# A nanobody against an alphaproteobacterial hemerythrin-like protein

The surface this nanobody covered was a largely helical face of a hemerythrin-like domain-containing protein from Alphaproteobacteria, along with neighbouring loops. It mixed charged side chains with exposed aromatic and aliphatic ones. All structures and binding effects described here were predicted by computation, and none was measured in the laboratory.

Target sequence: MMAISIQSKGFDMSNLTVSDVGVERFNKDHQRLLFYIEEFTRLSARFRLRTPFPDEWDQMDGIFVRLEKYTRVHFKEEEQAMAKRGYPTLPDHHAQHQQLINVLADLRLKVKRREFQAIGAVKSFLQEWITNHINHTDTQYGPYFKTETSRLSPQGRSESLSRFNRI

Starting nanobody: QVQLAETGGGLVQPGGARTLSCAASESDLSRYNVGWYRQAPGKPRELVAEISKRGFLFYGDSLKGRFTISRDNAANTVNLQMNNLAPEDTALYYCNALLYLSDDAREYWGQGTQVTVSS

Predicted complex (target, then binder):
């Protein structure tokens, strides 16, 4: 018997984890990405046994719409922050972001066309995103923020000025 | 918690028919996707048929059109009509009720009812 706990215990269906990249704002963004990945995984688990009903295709498309919008904003913010710190290999990082956006857009188009084989590929894509981009590539920018982070620690200093010019 | 009860199992001769019924206590099955699954000893669990809350239907390929799933909202049941039964249909048959929520899915299983097709 396969039973799902009714007490709403967490659904850790993938055991995917994200590495600390050294910037708390971006760590939080990556946790939100993991939430969307887990949502899709739970929705699609039954599709090993049957094709989706029409409304289930629509639900998957809704998840991809939110995921795509979130991802574009997150990548833009990451790249802006890296540029501000003079990250030396930003062009290579941007190229990875563009590749990930292109694959995500392609998968969403296949979901919108109701191409069943796309569902089976999503886990591999999401795992690749986590392991090769977040856990390997994003972790490389942390030292450039550690120098900034030691000066931006919560002791009340930042490069931005408040209306009253500082704490 | 949804409690599901399957009825209609038992011993049947080859070529015979059976109707399995899945009833719920204290919950309205019309809100759920309801499926019939089966599991023979030593085999993985197999999805036999499913009816969505909106009436979309799925049937497993192995059934060769012999089974029909239907929903009876007045009786709060989901039924599986099985015709032309063969020994390969022998299995424990389970009802499954699935409710999709925006950020969760709630799934409930019955205890199962045995269908045995004599050789």

Residues are numbered sequentially along each chain, without an antibody numbering scheme. In the starting model, the binder's CDR2 lay against the target's R50, F53 and P54, while CDR3 reached across target residues F35, L43, R46 and E56. Each candidate was made from the best design so far, called the parent, and compared with it.

## CDR3 and the neighbouring CDR2 contacts

The first swap was A105V, at a CDR3 alanine that had no steady contact with the target. With A105V in place, the binder was predicted to roughly match the parent. The valine packed against the target's L43 and the pose shifted, but this hydrophobic contact apparently brought no net gain. The swap was not kept.

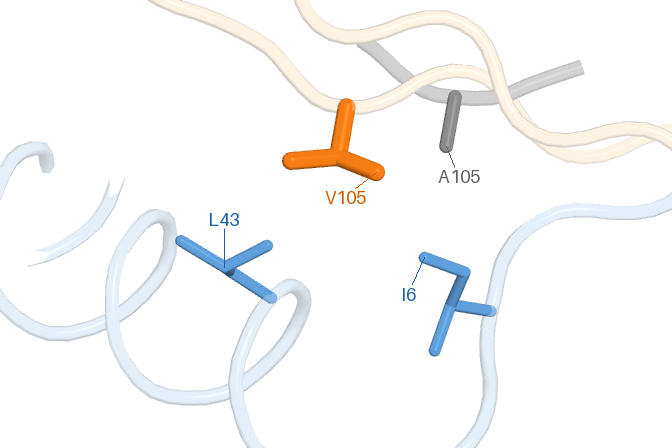
A105V near target residues I6 and L43, with the old side chain in gray, the new one in orange and the target's residues in blue. The close-ups each come from a single predicted structure, whose polar contacts are dashed; the text follows the consensus of the predictions, so the two can differ.

The next candidate combined F56L in CDR2 with L98P and Y108R in CDR3. The binder's F56 had rested on the target's F53 and P54, L98 had leaned on the target's R46, and Y108 had no consistent partner. These swaps lowered the predicted affinity, and the candidate could not be placed reliably. Losing an aromatic ring or constraining the loop with proline could each have hurt, but the effects could not be separated.

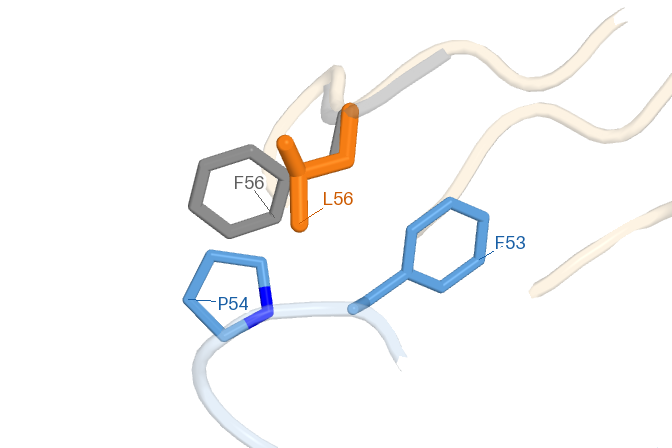
F56L with target residues F53 and P54, the variant laid onto the parent's pose.

Y100L replaced a CDR3 tyrosine that packed against the target's L43 and E56 and hydrogen-bonded to E56. Set against the parent, the variant was predicted to bind more weakly, and no dependable pose emerged. Leucine has neither the ring nor the hydroxyl, and this version of the loop probably relied on one or both.

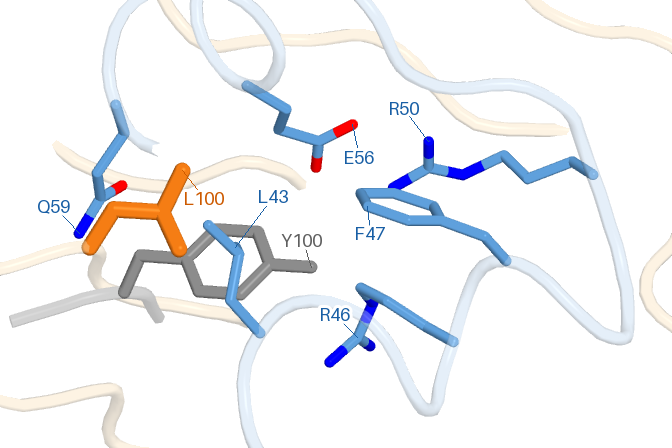
Y100L among target residues including L43, R46, E56 and Q59.

S102L enlarged a CDR3 serine that made no lasting contact. The predicted call was essentially no change in binding. The leucine packed on the target's R66 and hydrogen-bonded to it through the backbone, while the binder's D103 gained a salt bridge to the same arginine. The contacts did not explain the lack of benefit, and the parent was retained.

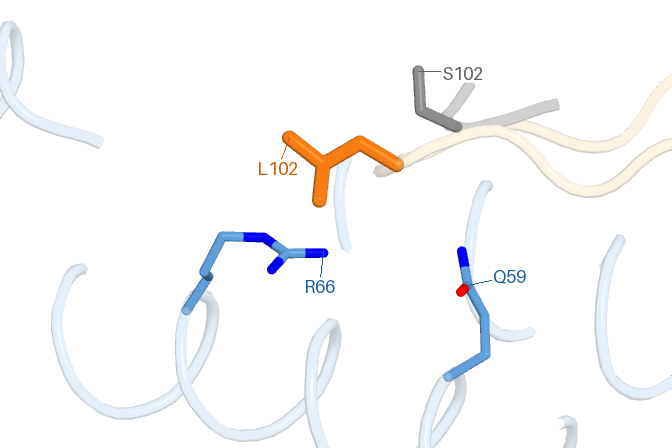
S102L beside target residues Q59 and R66.

Another candidate carried E50Y and L57M in CDR2, plus N96Y in CDR3. The binder's E50 had formed salt bridges with the target's R46 and R50 and packed on F53. Binder L57 had only grazed that phenylalanine, and N96 had hydrogen-bonded to the target's R46. After these swaps, the binder was expected to hold the target more loosely than the parent did, and its placement was uncertain. Two bulky rings in place of the arginines' polar partners were a plausible cause, though no swap was tested alone.

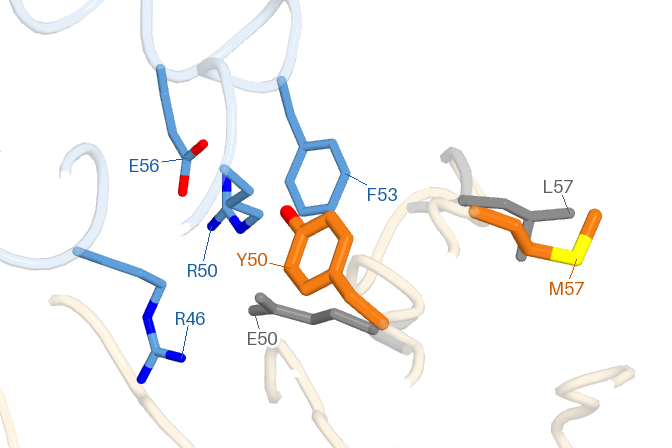
E50Y and L57M with target residues R46, R50, F53 and E56, the variant laid onto the parent's pose.

## CDR3 along the target's helices

D103I changed a CDR3 aspartate that lay against the target's F35. For predicted binding, the swap was beneficial, and this candidate became the parent. The isoleucine packed on target residues F35, Y36 and R66. In this pose, a branched hydrocarbon probably suited the aromatic rings better than a carboxylate, which is costly to shield from water.

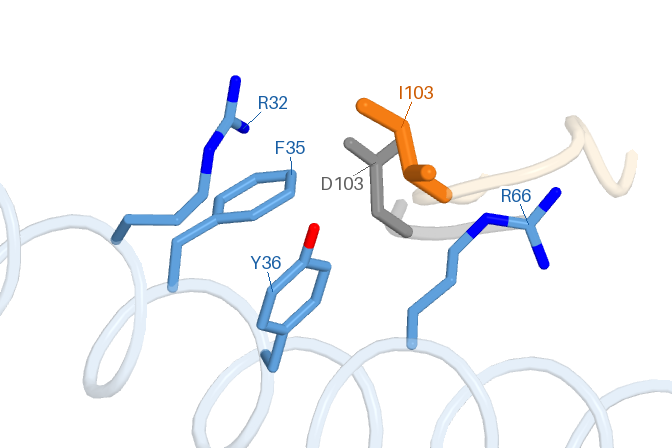
D103I with target residues R32, F35, Y36 and R66, the old binder laid onto the new pose.

Y100L was then tried on this parent, whose tyrosine packed on the target's L43, E56 and Q59 and still hydrogen-bonded to E56. With leucine there, the binder was predicted to underperform the parent. The leucine still touched L43 and E56, but the hydrogen bond was gone and the pose moved. The binder's L101 lost its backbone hydrogen bond to the target's Q59, and framework L47 came off the target's L49. The tyrosine seemed to help position its neighbours in this loop.

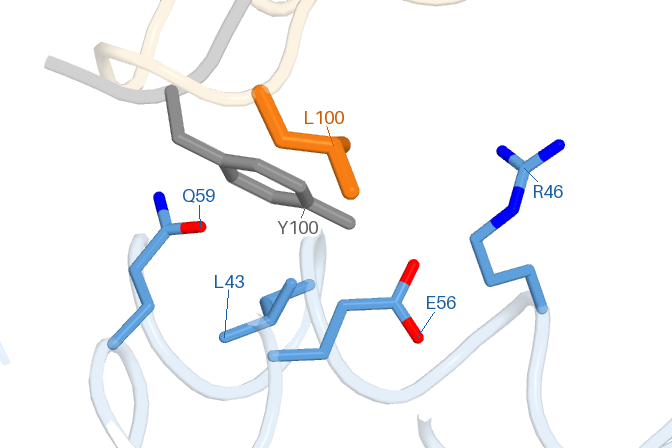
Y100L with target residues L43, R46, E56 and Q59.

L101K, D104A and A105E came together in CDR3. The backbone of L101 had bonded to the target's Q59, D104 had packed on the target's E39, and A105 had just brushed E39. With the binder modified this way, its computed affinity fell. Neither K101 nor A104 held a steady contact, and E105 scarcely reached the target's R42. The pose shifted, and the binder's I103 left the target's R66. The new charges seemed to find no firm partners to offset these losses.

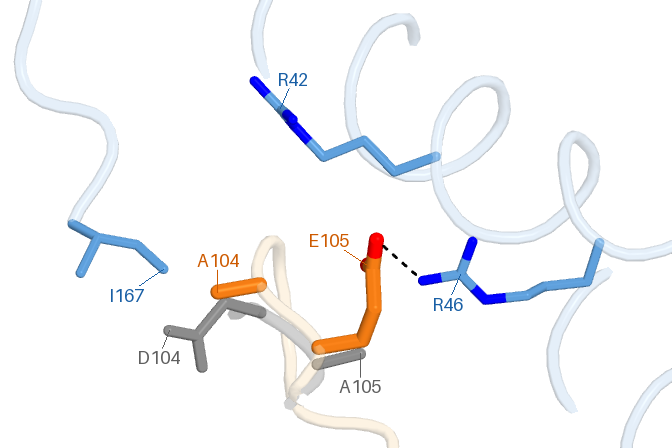
D104A and A105E with target residues R42, R46 and I167, the old binder laid onto the new pose.

The following candidate joined L57D in CDR2 to L101H and I103R in CDR3. Binder L57 had skimmed the target's F53, L101 had made the backbone bond to Q59, and I103 had sat on F35, Y36 and R66. Compared with the parent, this variant was predicted to bind far more weakly, with no trustworthy pose. Three hydrophobic side chains had become polar or charged at once, so none could be singled out.

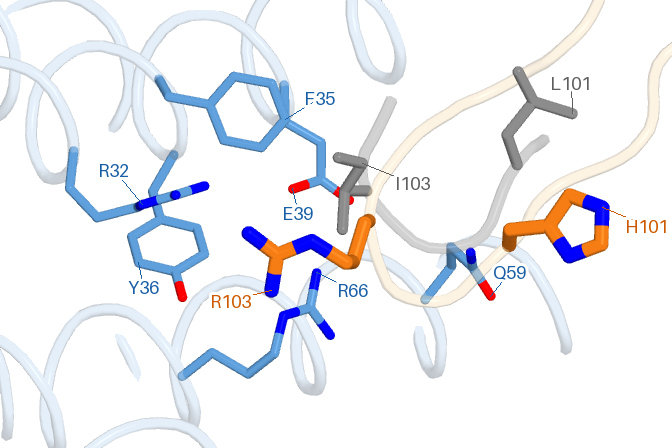
I103R and L101H with target residues including F35, Y36, Q59 and R66.

E107Y replaced a CDR3 glutamate that formed a salt bridge with the target's R46. The prediction was reduced binding. The tyrosine made only glancing contact with target residues S8, R42 and R46, and the binder's I103 again lost its packing on R66. The loop had apparently given up a charge pair without finding a seat for the ring, so the parent stayed.

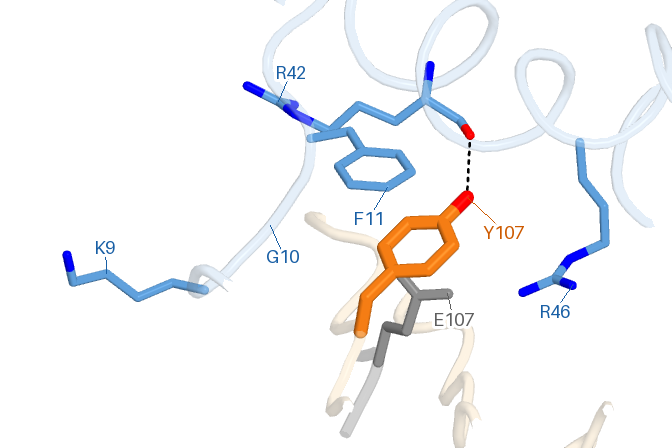
E107Y with target residues including G10, F11, R42 and R46.

## CDR2 around the target's F53

One candidate combined E50W and S52M in CDR2 with Y100H in CDR3. The binder's E50 had paired with the target's R46 and R50, though it also lay near the like-charged E56. Both it and S52 had packed on the target's F53, while Y100 had contacted L43, E56 and Q59. After these swaps, the modelled hold on the target was much looser than the parent's, and no reliable pose was found. Crowding around F53 and the lost salt bridges were possible causes, with the histidine's share unknown.

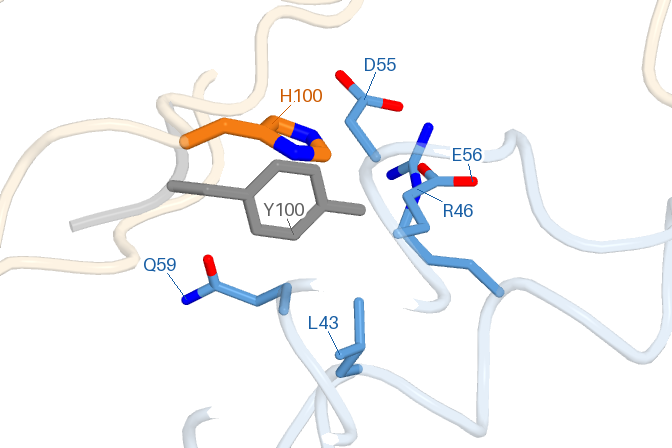
Y100H with target residues L43, R46, D55, E56 and Q59, the variant laid onto the parent's pose.

S52D, F56W and L98I were tried together. The binder's S52 and F56 had both met the target's F53, with F56 also covering P54, and L98 had packed on the target's R46. For predicted binding, the combination was strongly detrimental, and its pose was unresolved. An added charge and a larger ring may have fitted this patch poorly, although the isoleucine could also have contributed.

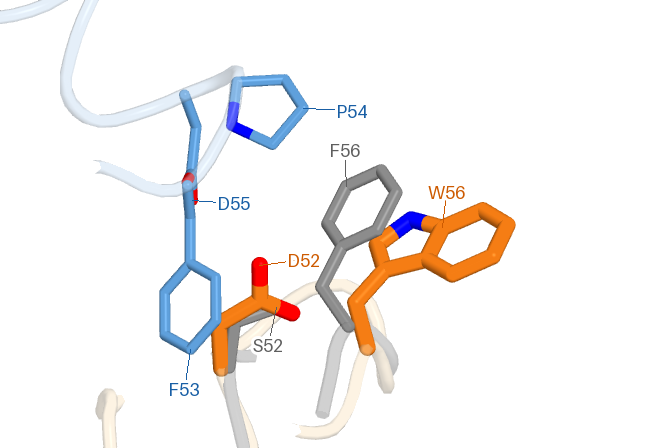
F56W and S52D with target residues F53, P54 and D55, the variant laid onto the parent's pose.

S52N changed only the CDR2 serine that rested against the target's F53. With asparagine in place, the binder was predicted to fall far short of the parent, and it could not be positioned with confidence. This swap alone was enough for a large loss. Since methionine and aspartate had also appeared in much poorer candidates, the simplest inference was that this site had little room beyond a serine.

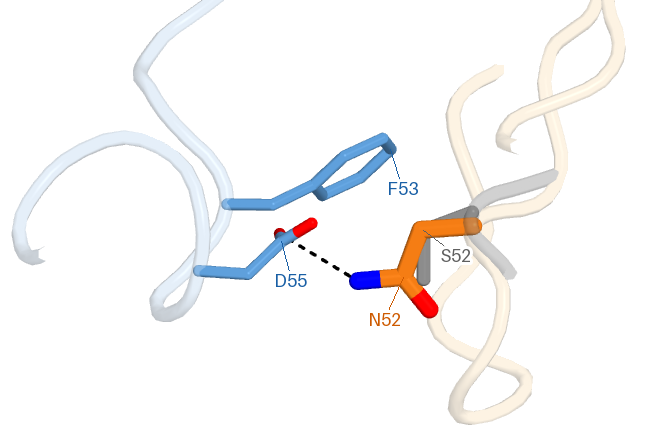
S52N beside target residues F53 and D55.

## CDR3 around the target's R42 and Q59

Y100L, I103R and A105V were combined in one candidate. In the parent, Y100 packed on the target's L43, E56 and Q59 and hydrogen-bonded to E56. I103 sat on the target's F35, Y36 and R66, and A105 lightly touched E39. Together, the swaps raised the predicted affinity by a large margin, and the candidate became the parent.

L100 now lay against the target's D55, E56 and Q59. V105 packed among target residues E39, R42, L43 and Q59, and its backbone hydrogen-bonded to R42. R103 packed on the target's R66 despite their like charges, while the binder's E50 lost its salt bridge to R46.

Y100L alone had twice lowered predicted binding, A105V alone had been neutral, and I103R had been part of a much poorer candidate. The gain therefore probably depended on the combination, perhaps because the smaller residue at 100 let the valine settle beside the target's L43 and Q59. No single swap could be credited.

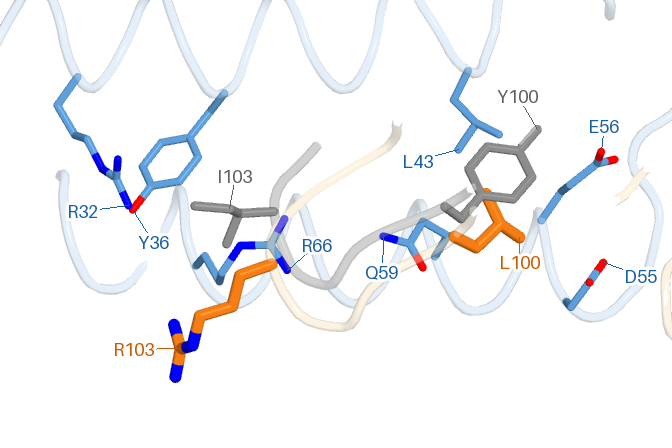
Y100L and I103R with target residues including L43, D55, E56, Q59 and R66.

E107Y was tried on this parent, where the glutamate still formed its salt bridge with the target's R46. Against the parent, the variant was predicted to bind more tightly, and the swap was kept. The tyrosine packed on the target's F11 and R42, and the binder's L98 gained contact with the target's E56. The altered CDR3 had probably brought the ring within reach of an aromatic partner and an arginine. That would explain why the trade paid here and had not before.

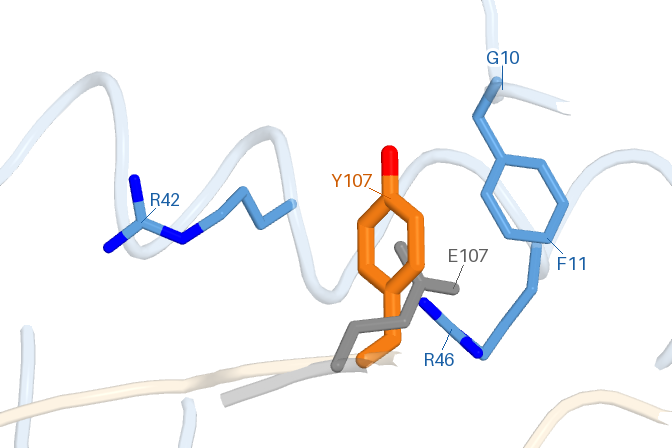
E107Y with target residues G10, F11, R42 and R46.

## What this target wants from a binder

The best design carried Y100L, D103R (by way of isoleucine), A105V and E107Y. It was predicted to bind far better than the starting nanobody, with a confidently modelled interface.

Final nanobody: QVQLAETGGGLVQPGGARTLSCAASESDLSRYNVGWYRQAPGKPRELVAEISKRGFLFYGDSLKGRFTISRDNAANTVNLQMNNLAPEDTALYYCNALLLLSRDVRYYWGQGTQVTVSS

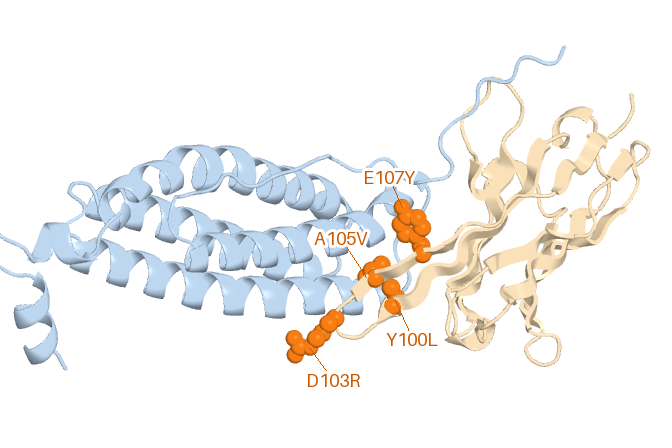
The whole final complex, with the target in pale blue, the binder in pale orange and the side chains that differ from the start as orange spheres.

The predictions favored leaving CDR2 as it began, with a small serine at 52 and phenylalanines at 56 and 58 around the target's F53, and an acid at 50 paired with the target's R50. Only the serine was tested alone. The target's R46 kept a hydrogen bond from binder N96 and packing from L98, but needed no salt bridge in the final model.

Along the helices, the predictions favored aliphatic side chains at binder positions 100 and 105, introduced together with arginine at 103. Backbone hydrogen bonds from L101, D104 and V105 engaged the target's E39, R42 and Q59, and D104 also formed a salt bridge with R42. In that setting, an aromatic residue at 107 was preferred, sharing the target's F11 with framework W109.

The predictions argued against enlarging binder residue 52, and against combinations that stripped the polar partners from the target's R46 and R50. They also discouraged adopting L100 or Y107 in isolation, since each was favored only alongside the other CDR3 swaps.